# Antibody recognition of a bacterial HEPN domain protein

The target was a bacterial HEPN domain-containing protein, and the sequence used may represent a single domain of it. The site was a mostly helical surface with an adjoining loop, where hydrophobic side chains lay among charged and polar ones.

Target sequence: MDKNKIALSSLALDLKRVALGYFRGSNSMAERFFEEALRRKKEIDSRKVKPYIRNLLSNFEKIMFDHDQKKQAEDALMYSTLFQNASLAKK

Starting antibody Fv: VH: QVQLVQSGAEVKKPGASVKVSCKAFGYTSDFATPHWVRQAPGQGLEWVGWILLLTGTTRYAQKFQGRVTMTRDTSISTAYMELSRLRSDDTAVYYCARALGVLYVRILAYWGQGTMVTVSS VL: DIQMTQSPSSVSASVGDRVTIACQASQSISSKLNWYQQRPGKAPQLLIYKASTLHSGVPSRFSGSGSGTDFTLTINSLQPEDFATYYCQQGYSGSTTFGGGTKLEIK

The two are predicted to dock like this:
């Protein structure tokens, strides 16, 4: 599995845990795993991914600026699914 | 306790640039987003922008777009703000502040001592 | 940008008084309003976030209320150290903004 696919899979898991943190009422869990998601983004060479994945990578950070925690949780789960699908996609 | 220590006062001529640093002590993670806020003598607080420590992504107030650059060096827990093409109305105390947490980006919980930047001809 | 209007711009009061400071946003910001205290010659300090949550270490004589566009900071039984300038700040939009400040002076 190439480095970008591993990082996308890790990112997907981190964002799923952000959503779970919010659903369980644990702000500390959501905080921790969003920080991990940002670290995983740094491991991805955006020049070596398809344009739609590059757009996902630039857009998921906007979760941190949303003023609605329920929407933050829903978006984190949406991005988790999209990155998981990207990690499993054929070259 | 988080402590933010800023670089010393600067005197500049119009047209020059200034770069202010802000080092964090007692807080070693890449978490809390740095902001820069300035205050002209006798005036209120004016937000300049923020930078995400982990990714380097920035957001600047519209009036500073094109003149401000924010950077960071996470290895020494330091954020930087550079303001170019200085004018006399840029004379102010420049504060760094750190967010309460990574998801509380806009709550400015920790503040540096301020750096006076004087722009005079 | 969301404009933040504070009133009054200054207020005189005595130790022991109750003071209320108002902050109004140009559009709804939900409860995303923060309050800061700035003593003369010092950096600002966070007092209250999300309209009504006291920051760690802030005395209980400080309280905040409001949502939408209208917010208040209340200081019960003023102490000498409370004479300072107070700023509200909207934490709603990506380009956060401060109010113009309210200077609280000793009578």
């Amino acid at each position: 599995m190439d480095k970008n696919k591993i990082a996308l899979s890790s990112l997907a898991l981190d964002l799923k845990r952000v959503a779970l943190g919010y659903f369980r009422g644990s702000n500390s869990m959501a905080e921790r795993f969003f920080e991990e998601a940002l670290r995983r983004k740094k491991e991805i060479d955006s020049r070596k991914v398809k344009p739609y994945i590059r757009n996902l990578l630039s857009n998921f950070e906007k979760i941190m600026f949303d003023h609605d925690q329920k929407k933050q949780a829903e978006d984190a789960l949406m991005y988790s699914t999209l990155f998981q699908n990207a990690s499993l996609a054929k070259k | 306790q988080v402590q933010l220590v800023q670089s010393g006062a600067e005197v500049k001529k119009p047209g020059a640039s200034v770069k202010v640093s802000c080092k964090a002590f007692g807080y070693t993670s890449d978490f809390a987003t740095p902001h820069w806020v300035r205050q002209a003598p006798g005036q209120g607080l004016e937000w300049v922008g923020w930078i995400l420590l982990l990714t380097g992504t920035t957001r600047y107030a519209q009036k500073f777009q094109g003149r401000v650059t924010m950077t960071r060096d996470t290895s020494i827990s330091t954020a930087y703000m550079e303001l170019s093409r200085l004018r006399s109305d840029d004379t102010a105390v420049y504060y760094c502040a750190r967010a309460l947490g990574v998801l509380y980006v806009r709550i400015l919980a920790y503040w540096g001592q301020g750096t006076m930047v004087t722009v005079s001809s | 940008d969301i404009q933040m209007t504070q009133s009054p711009s200054s207020v005189s009061a005595s130790v022991g008084d109750r003071v209320t400071i108002a902050c109004q946003a140009s559009q709804s910001i939900s409860s995303k309003l923060n309050w800061y205290q700035q003593r003369p010659g010092k950096a600002p300090q966070l007092l209250i976030y999300k309209a009504s949550t006291l920051h760690s270490g802030v005395p209980s004589r400080f309280s905040g209320s409001g949502s939408g566009t209208d917010f208040t900071l209340t200081i019960n039984s003023l102490q000498p150290e409370d004479f300072a300038t107070y700023y509200c700040q909207q934490g709603y939009s990506g380009s956060t903004t401060f109010g113009g400040g309210t200077k609280l002076e000793i009578k």

Antibody residues carry the prefix H: for the heavy chain or L: for the light chain, and residues without a prefix belong to the target. Numbering runs sequentially along each chain and follows no antibody scheme. All structures and binding changes described here were computed, not measured. Each trial made one substitution in the current lead, the best design up to that point, and was compared with it.

## The tip of CDR-H3

In the first trial, H:Leu103→Phe left predicted binding about the same. The leucine, in the middle of CDR-H3, lay against the target's Ala30, Glu31, Phe34 and Met64, and its backbone formed a hydrogen bond to Glu31. Phenylalanine kept those neighbours and also reached Val18 and Gln72, while H:Tyr104 gained a hydrogen bond to Gln69. However, the backbone bonds from H:Val102 and H:103 to Glu31 disappeared, as did the packing of H:Arg106 against Phe65. The site apparently accepted a larger hydrophobic group, with gains and losses cancelling. Leucine was retained.

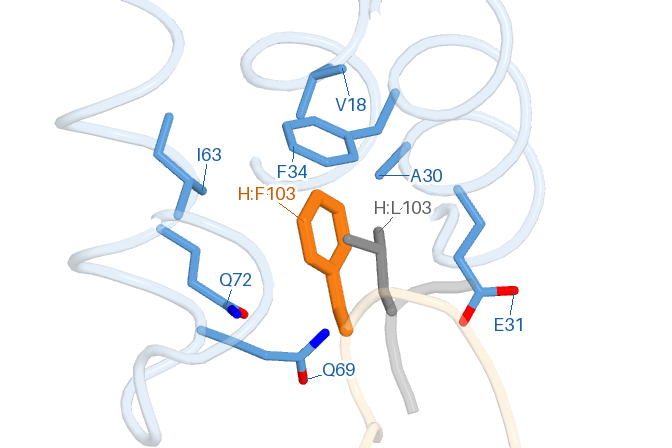
H:Leu103→Phe is shown with the old side chain in gray, the new one in orange and target residues, including Val18, Phe34 and Gln72, in blue. The close-ups each come from a single predicted structure, whose polar contacts are dashed; the text counts only contacts that most of the models share.

The H:Leu103→Lys variant was predicted to bind more weakly than the starting design. It could not be placed reliably on the target, so its contacts were unknown. A plausible cause was the cost of bringing a charged amine into the largely nonpolar surroundings of Ala30, Phe34 and Met64.

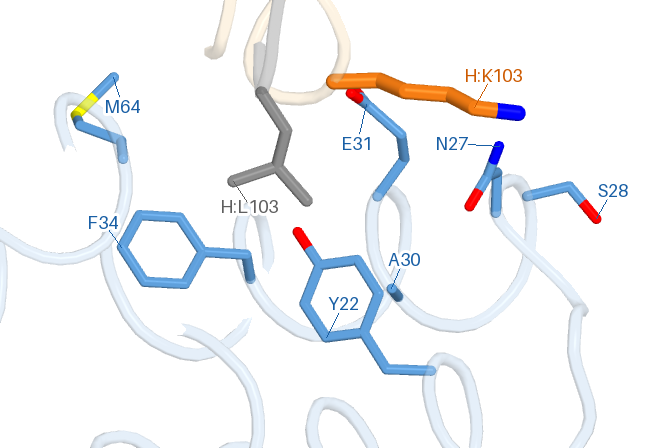
H:Leu103→Lys is overlaid on the earlier design's pose, among target residues including Ala30, Glu31, Phe34 and Met64.

The opposite charge, introduced by H:Leu103→Asp, also weakened predicted binding. Again no dependable binding geometry emerged. Aspartate offers little hydrophobic surface and might have been repelled by Glu31, but the decline with either charge suggested that the loss of nonpolar character was the shared problem. The starting design remained the current lead.

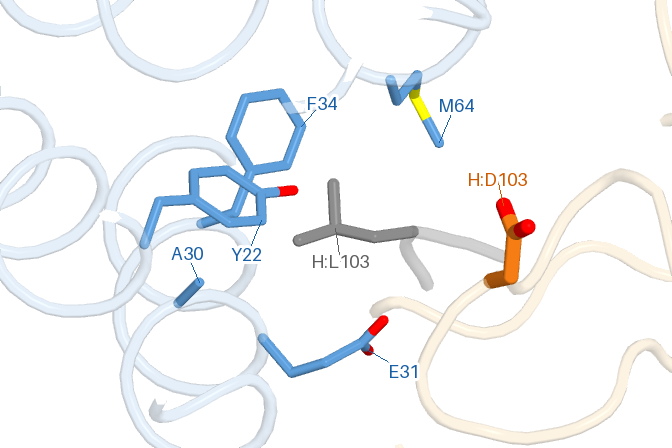
H:Leu103→Asp is superimposed on the earlier design's pose, beside the target's Tyr22, Ala30, Glu31, Phe34 and Met64.

## CDR-H1 and the helical face

With H:Phe31→Val, the antibody was predicted to bind much more tightly. The phenylalanine in CDR-H1 had rested against Glu35, whereas the smaller valine touched both Glu35 and Leu38, about a turn apart on a target helix. CDR-H3 adjusted too: H:Val102 reached Leu38 and H:Tyr104 settled against Asn27, while H:Leu103 gave up its packing with Glu31 and Met64. The aromatic ring may have been too bulky to let the loops sit well on this helix. The variant became the current lead.

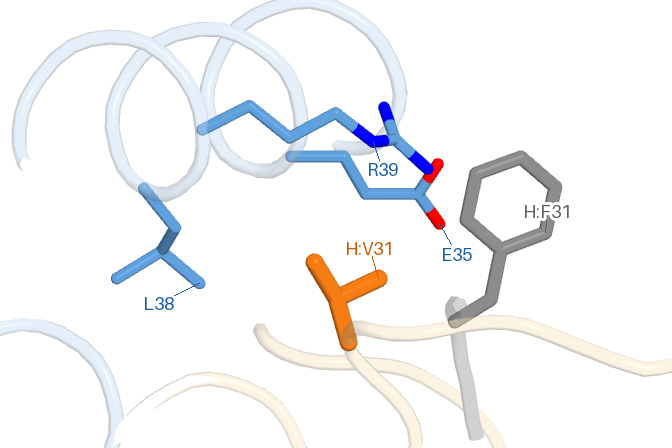
H:Phe31→Val is shown with the target's Glu35, Leu38 and Arg39.

## CDR-H3 around target Glu31

On this background, H:Leu103→Val was predicted to bind far more weakly. In the current lead, the leucine contacted Tyr22, Ala30 and Phe34. Valine preserved the backbone hydrogen bond to Glu31 but lay against Asn27, Ala30 and Glu31, losing both aromatic partners, and H:Val102 lost Leu38. Hydrophobicity alone therefore seemed insufficient here, and the side chain probably also needed the length to reach the target's rings. The substitution was dropped.

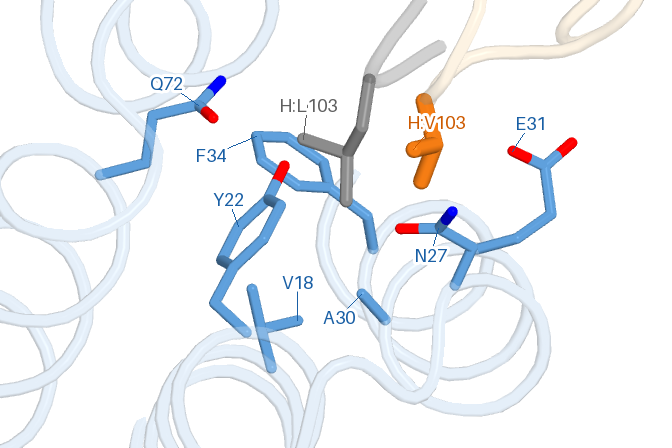
H:Leu103→Val appears among target residues including Tyr22, Asn27, Ala30, Glu31 and Phe34.

H:Gly101→Thr caused a large fall in predicted binding. The glycine had only grazed Glu31, and the threonine variant had no trustworthy placement, so direct contacts did not explain the result. Glycine fits tight spaces and allows backbone angles that a β-branched residue disfavours, and either property could have mattered to the shape of CDR-H3. Glycine stayed.

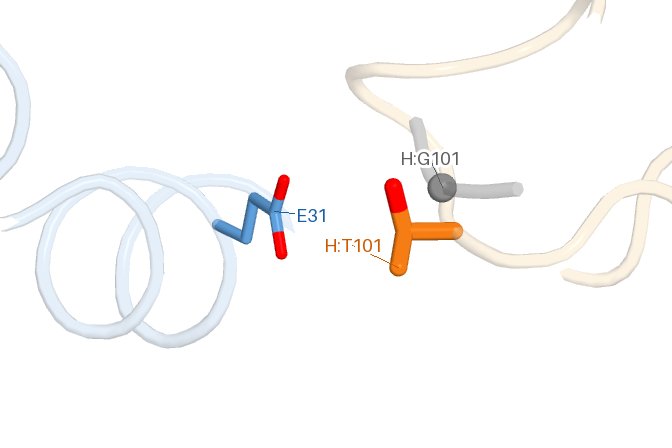
H:Gly101→Thr is shown next to the target's Glu31.

The H:Val102→Ile variant was expected to bind more weakly than the current lead. Valine touched Phe34, Glu35, Leu38 and Met64 while hydrogen bonding to Glu31 through its backbone. Isoleucine kept that bond, along with Phe34 and Met64, but exchanged Glu35 and Leu38 for packing against Glu31. Although H:Leu103 regained Glu31 and Met64, the extra carbon may have nudged the loop out of a better fit along the helix. Valine was kept.

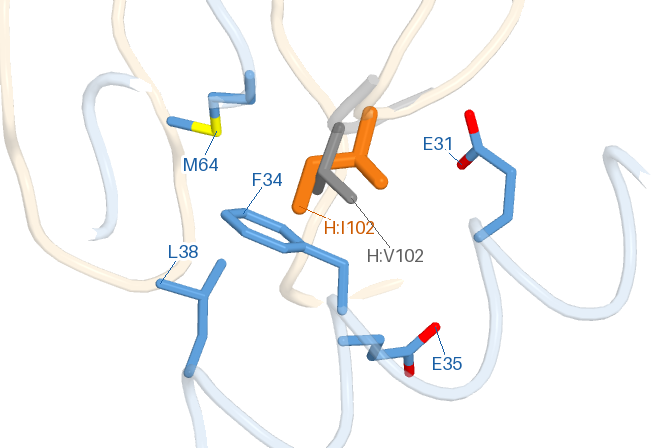
H:Val102→Ile is drawn with the target's Glu31, Phe34, Glu35, Leu38 and Met64.

## CDR-L1 and the target loop

In the light chain, L:Lys32→Asn gave a design predicted to bind more tightly. The CDR-L1 lysine had lain against His67, in a target loop, and formed a hydrogen bond to its backbone. Asparagine kept the bond without the packing, so no added contact accounted for the gain. Possibly a short, neutral amide satisfied the backbone at a lower cost in desolvation and flexibility than a long, charged chain. The substitution joined H:Phe31→Val in the current lead.

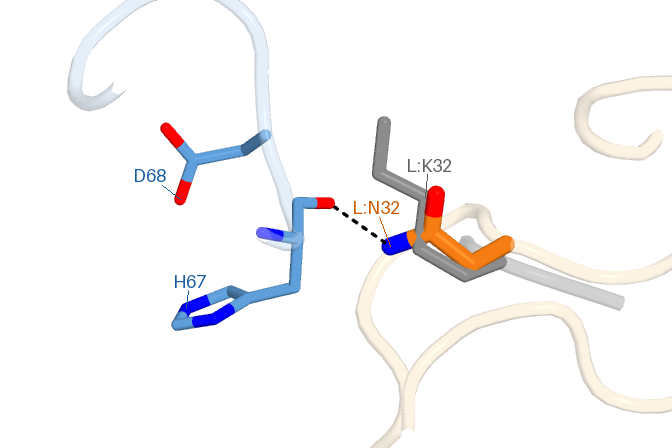
L:Lys32→Asn is shown beside the target's His67 and Asp68.

## CDR-H3 from its tip onward

After H:Leu103→Ser, the antibody was predicted to bind much more weakly. Leucine had still been in contact with Tyr22, Ala30 and Phe34, whereas the serine variant yielded no reliable arrangement on the target. A small polar side chain presumably could not cover this patch. That reading agreed with the other substitutions here, among which only the large, nonpolar phenylalanine matched leucine. The current lead was unchanged.

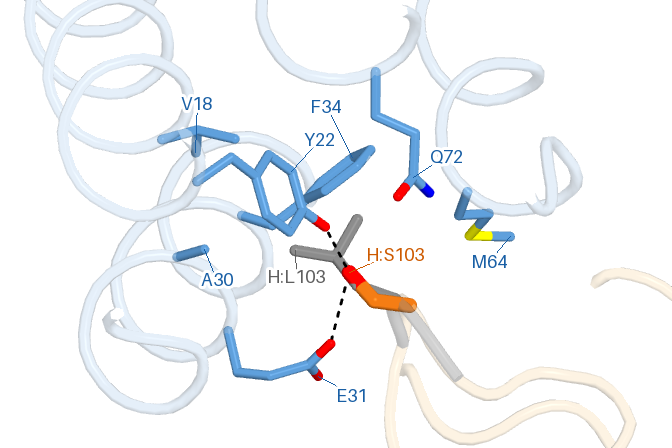
H:Leu103→Ser is drawn among target residues including Tyr22, Ala30, Glu31 and Phe34.

One residue along, H:Tyr104→Met tightened predicted binding. Tyrosine had both touched Asn27 and hydrogen bonded to it. Methionine lay against Glu31 instead, and the neighbouring H:Leu103 recovered its own packing with that residue. The flexible, unbranched side chain may have fitted the aliphatic part of the glutamate well enough to outweigh the lost hydrogen bond. Methionine was carried forward in the current lead.

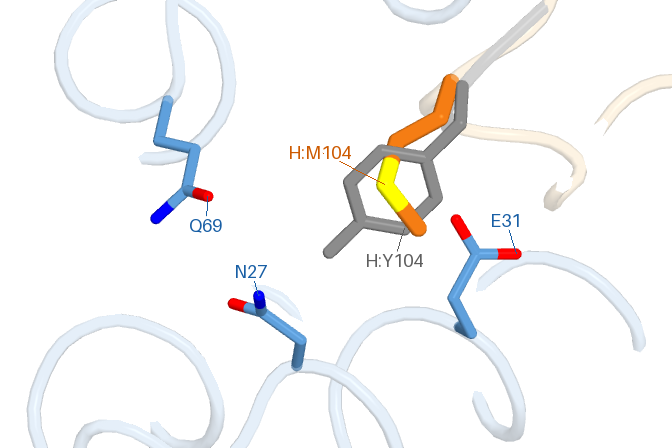
H:Tyr104→Met is shown with the target's Asn27, Glu31 and Gln69.

The next variant, H:Val105→Tyr, was computed to bind more weakly. Both side chains contacted Met64 and Phe65, and the differences lay elsewhere. H:Val102 gained Met64 and H:Met104 gained a backbone hydrogen bond to Glu31, but H:Arg106 no longer rested against Phe65. The larger ring might have crowded its neighbour, although these mixed changes did not clearly explain the decline. Tyrosine was not adopted.

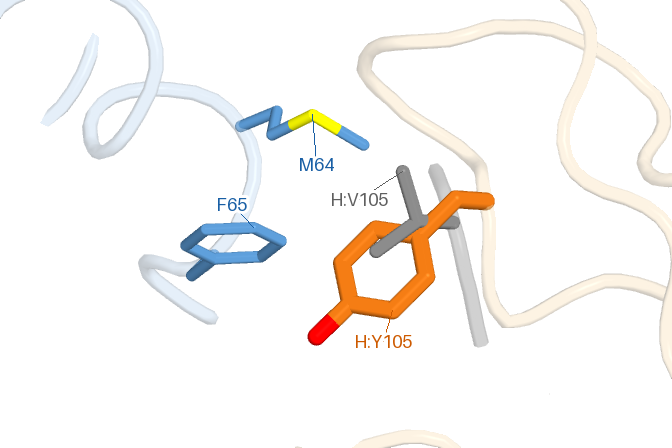
H:Val105→Tyr appears beside the target's Met64 and Phe65.

## CDR-H2 and the surface around target Phe65

H:Leu54→Ile made no appreciable difference to predicted binding. The CDR-H2 leucine touched Leu38 and Lys42, and isoleucine kept both while adding Arg39. Either isomer seemed able to cover this stretch of helix, where the long basic side chains also offer nonpolar surface. The current lead kept leucine.

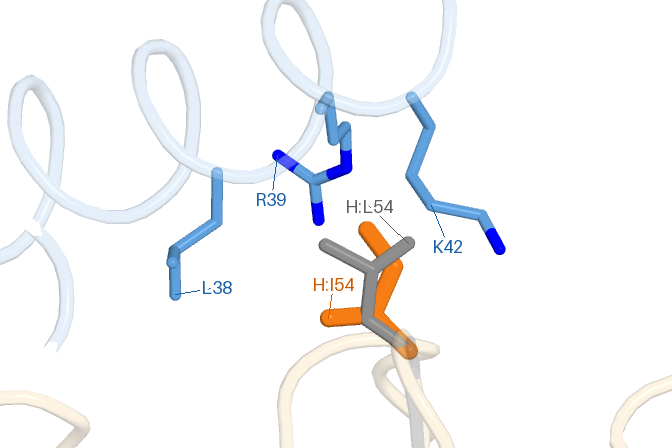
H:Leu54→Ile is shown with the target's Leu38, Arg39 and Lys42.

With H:Arg106→Lys in CDR-H3, the design was predicted to bind about as tightly as before. Arginine had lain against Phe65 and hydrogen bonded to its backbone, while lysine only brushed it. Those interactions apparently contributed little on balance. Because both residues are cationic, the trial left the role of the charge untested. Arginine remained.

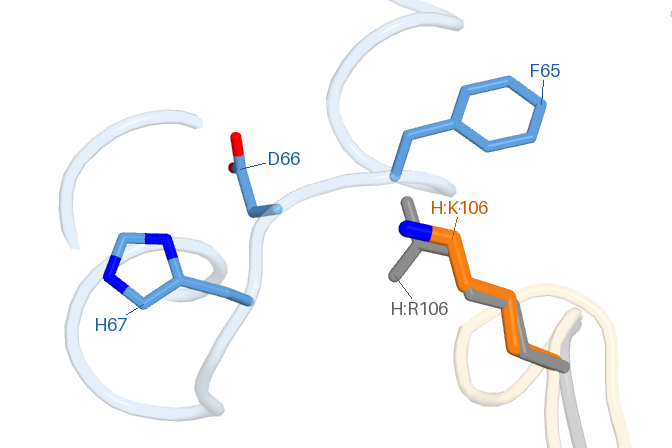
H:Arg106→Lys is drawn near the target's Phe65, Asp66 and His67.

Predicted binding was also essentially unchanged by H:Thr55→Ser. This CDR-H2 threonine made only a marginal contact with Glu61, and serine made no persistent contact with the target, as would fit a peripheral position. The hydrogen bond from L:Asn32 to the His67 backbone disappeared as well, without evident cost. The substitution was not carried forward.

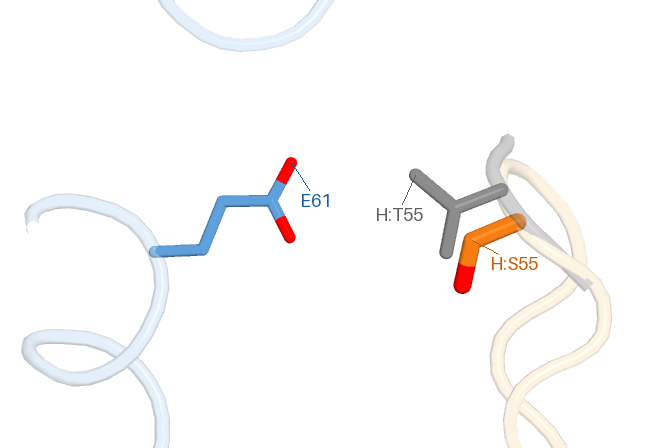
H:Thr55→Ser is shown near the target's Glu61.

The H:Trp50→Met variant was predicted to bind about as well as the current lead. Methionine preserved the tryptophan's contact with Phe65, which H:Arg59 now also touched. New hydrogen bonds joined H:Thr57 to Glu61 and the H:Met104 backbone to Glu31. An aromatic ring thus seemed dispensable at this CDR-H2 position, perhaps because neighbouring residues compensated. Tryptophan was retained.

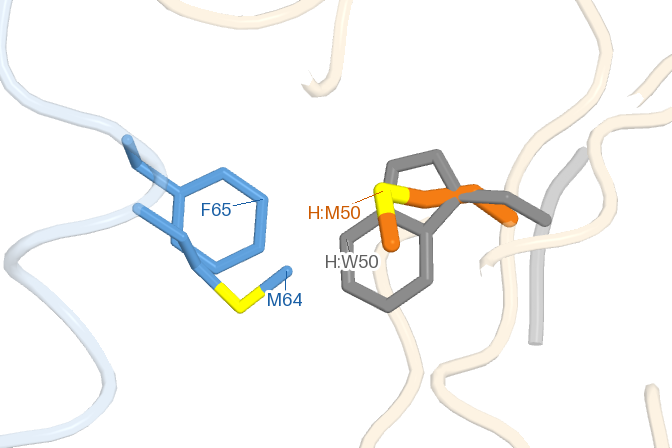
H:Trp50→Met is drawn with the target's Met64 and Phe65.

## The interface as a whole

The best design in the series combined H:Phe31→Val + H:Tyr104→Met + L:Lys32→Asn. It was predicted to bind much more tightly than the starting antibody, and its interface was modelled with confidence.

Final antibody Fv: VH: QVQLVQSGAEVKKPGASVKVSCKAFGYTSDVATPHWVRQAPGQGLEWVGWILLLTGTTRYAQKFQGRVTMTRDTSISTAYMELSRLRSDDTAVYYCARALGVLMVRILAYWGQGTMVTVSS VL: DIQMTQSPSSVSASVGDRVTIACQASQSISSNLNWYQQRPGKAPQLLIYKASTLHSGVPSRFSGSGSGTDFTLTINSLQPEDFATYYCQQGYSGSTTFGGGTKLEIK

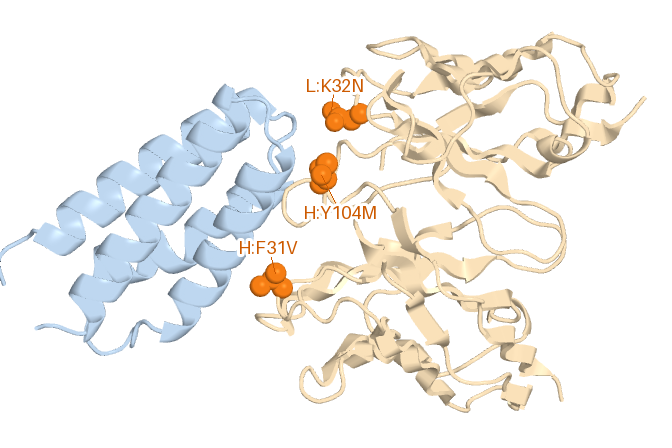
The whole final complex is shown with the target in pale blue, the antibody in pale orange and the side chains that differ from the start as orange spheres.

The predictions favoured a largely hydrophobic CDR-H3 spanning the target's Tyr22, Ala30, Phe34, Met64 and Phe65, with backbone hydrogen bonds to Glu31 and Gln72. Position H:103 called for a sizeable nonpolar side chain, either leucine or phenylalanine. Around it, the preferred residues were glycine at H:101, compact valines at H:102 and H:105, and methionine over tyrosine at H:104.

On either side of that loop, smaller side chains fared better in the predictions: valine at H:31 against Glu35 and Leu38, and neutral asparagine at L:32 by the His67 backbone. Positions H:50, H:54, H:55 and H:106 each tolerated the chemically related replacement tried. The final model also showed H:Ser29 hydrogen bonding and H:Asp30 forming a salt bridge to Arg39, H:Leu52 touching Met64, and L:Tyr92 engaging His67, although no trial tested these positions.

The predictions argued against charged or short side chains at H:103, threonine in place of H:Gly101, and added bulk at H:31, H:102 or H:105. Overall, they favoured matching each side chain's size and polarity to its patch of the target, since extra contacts alone did not reliably improve a design.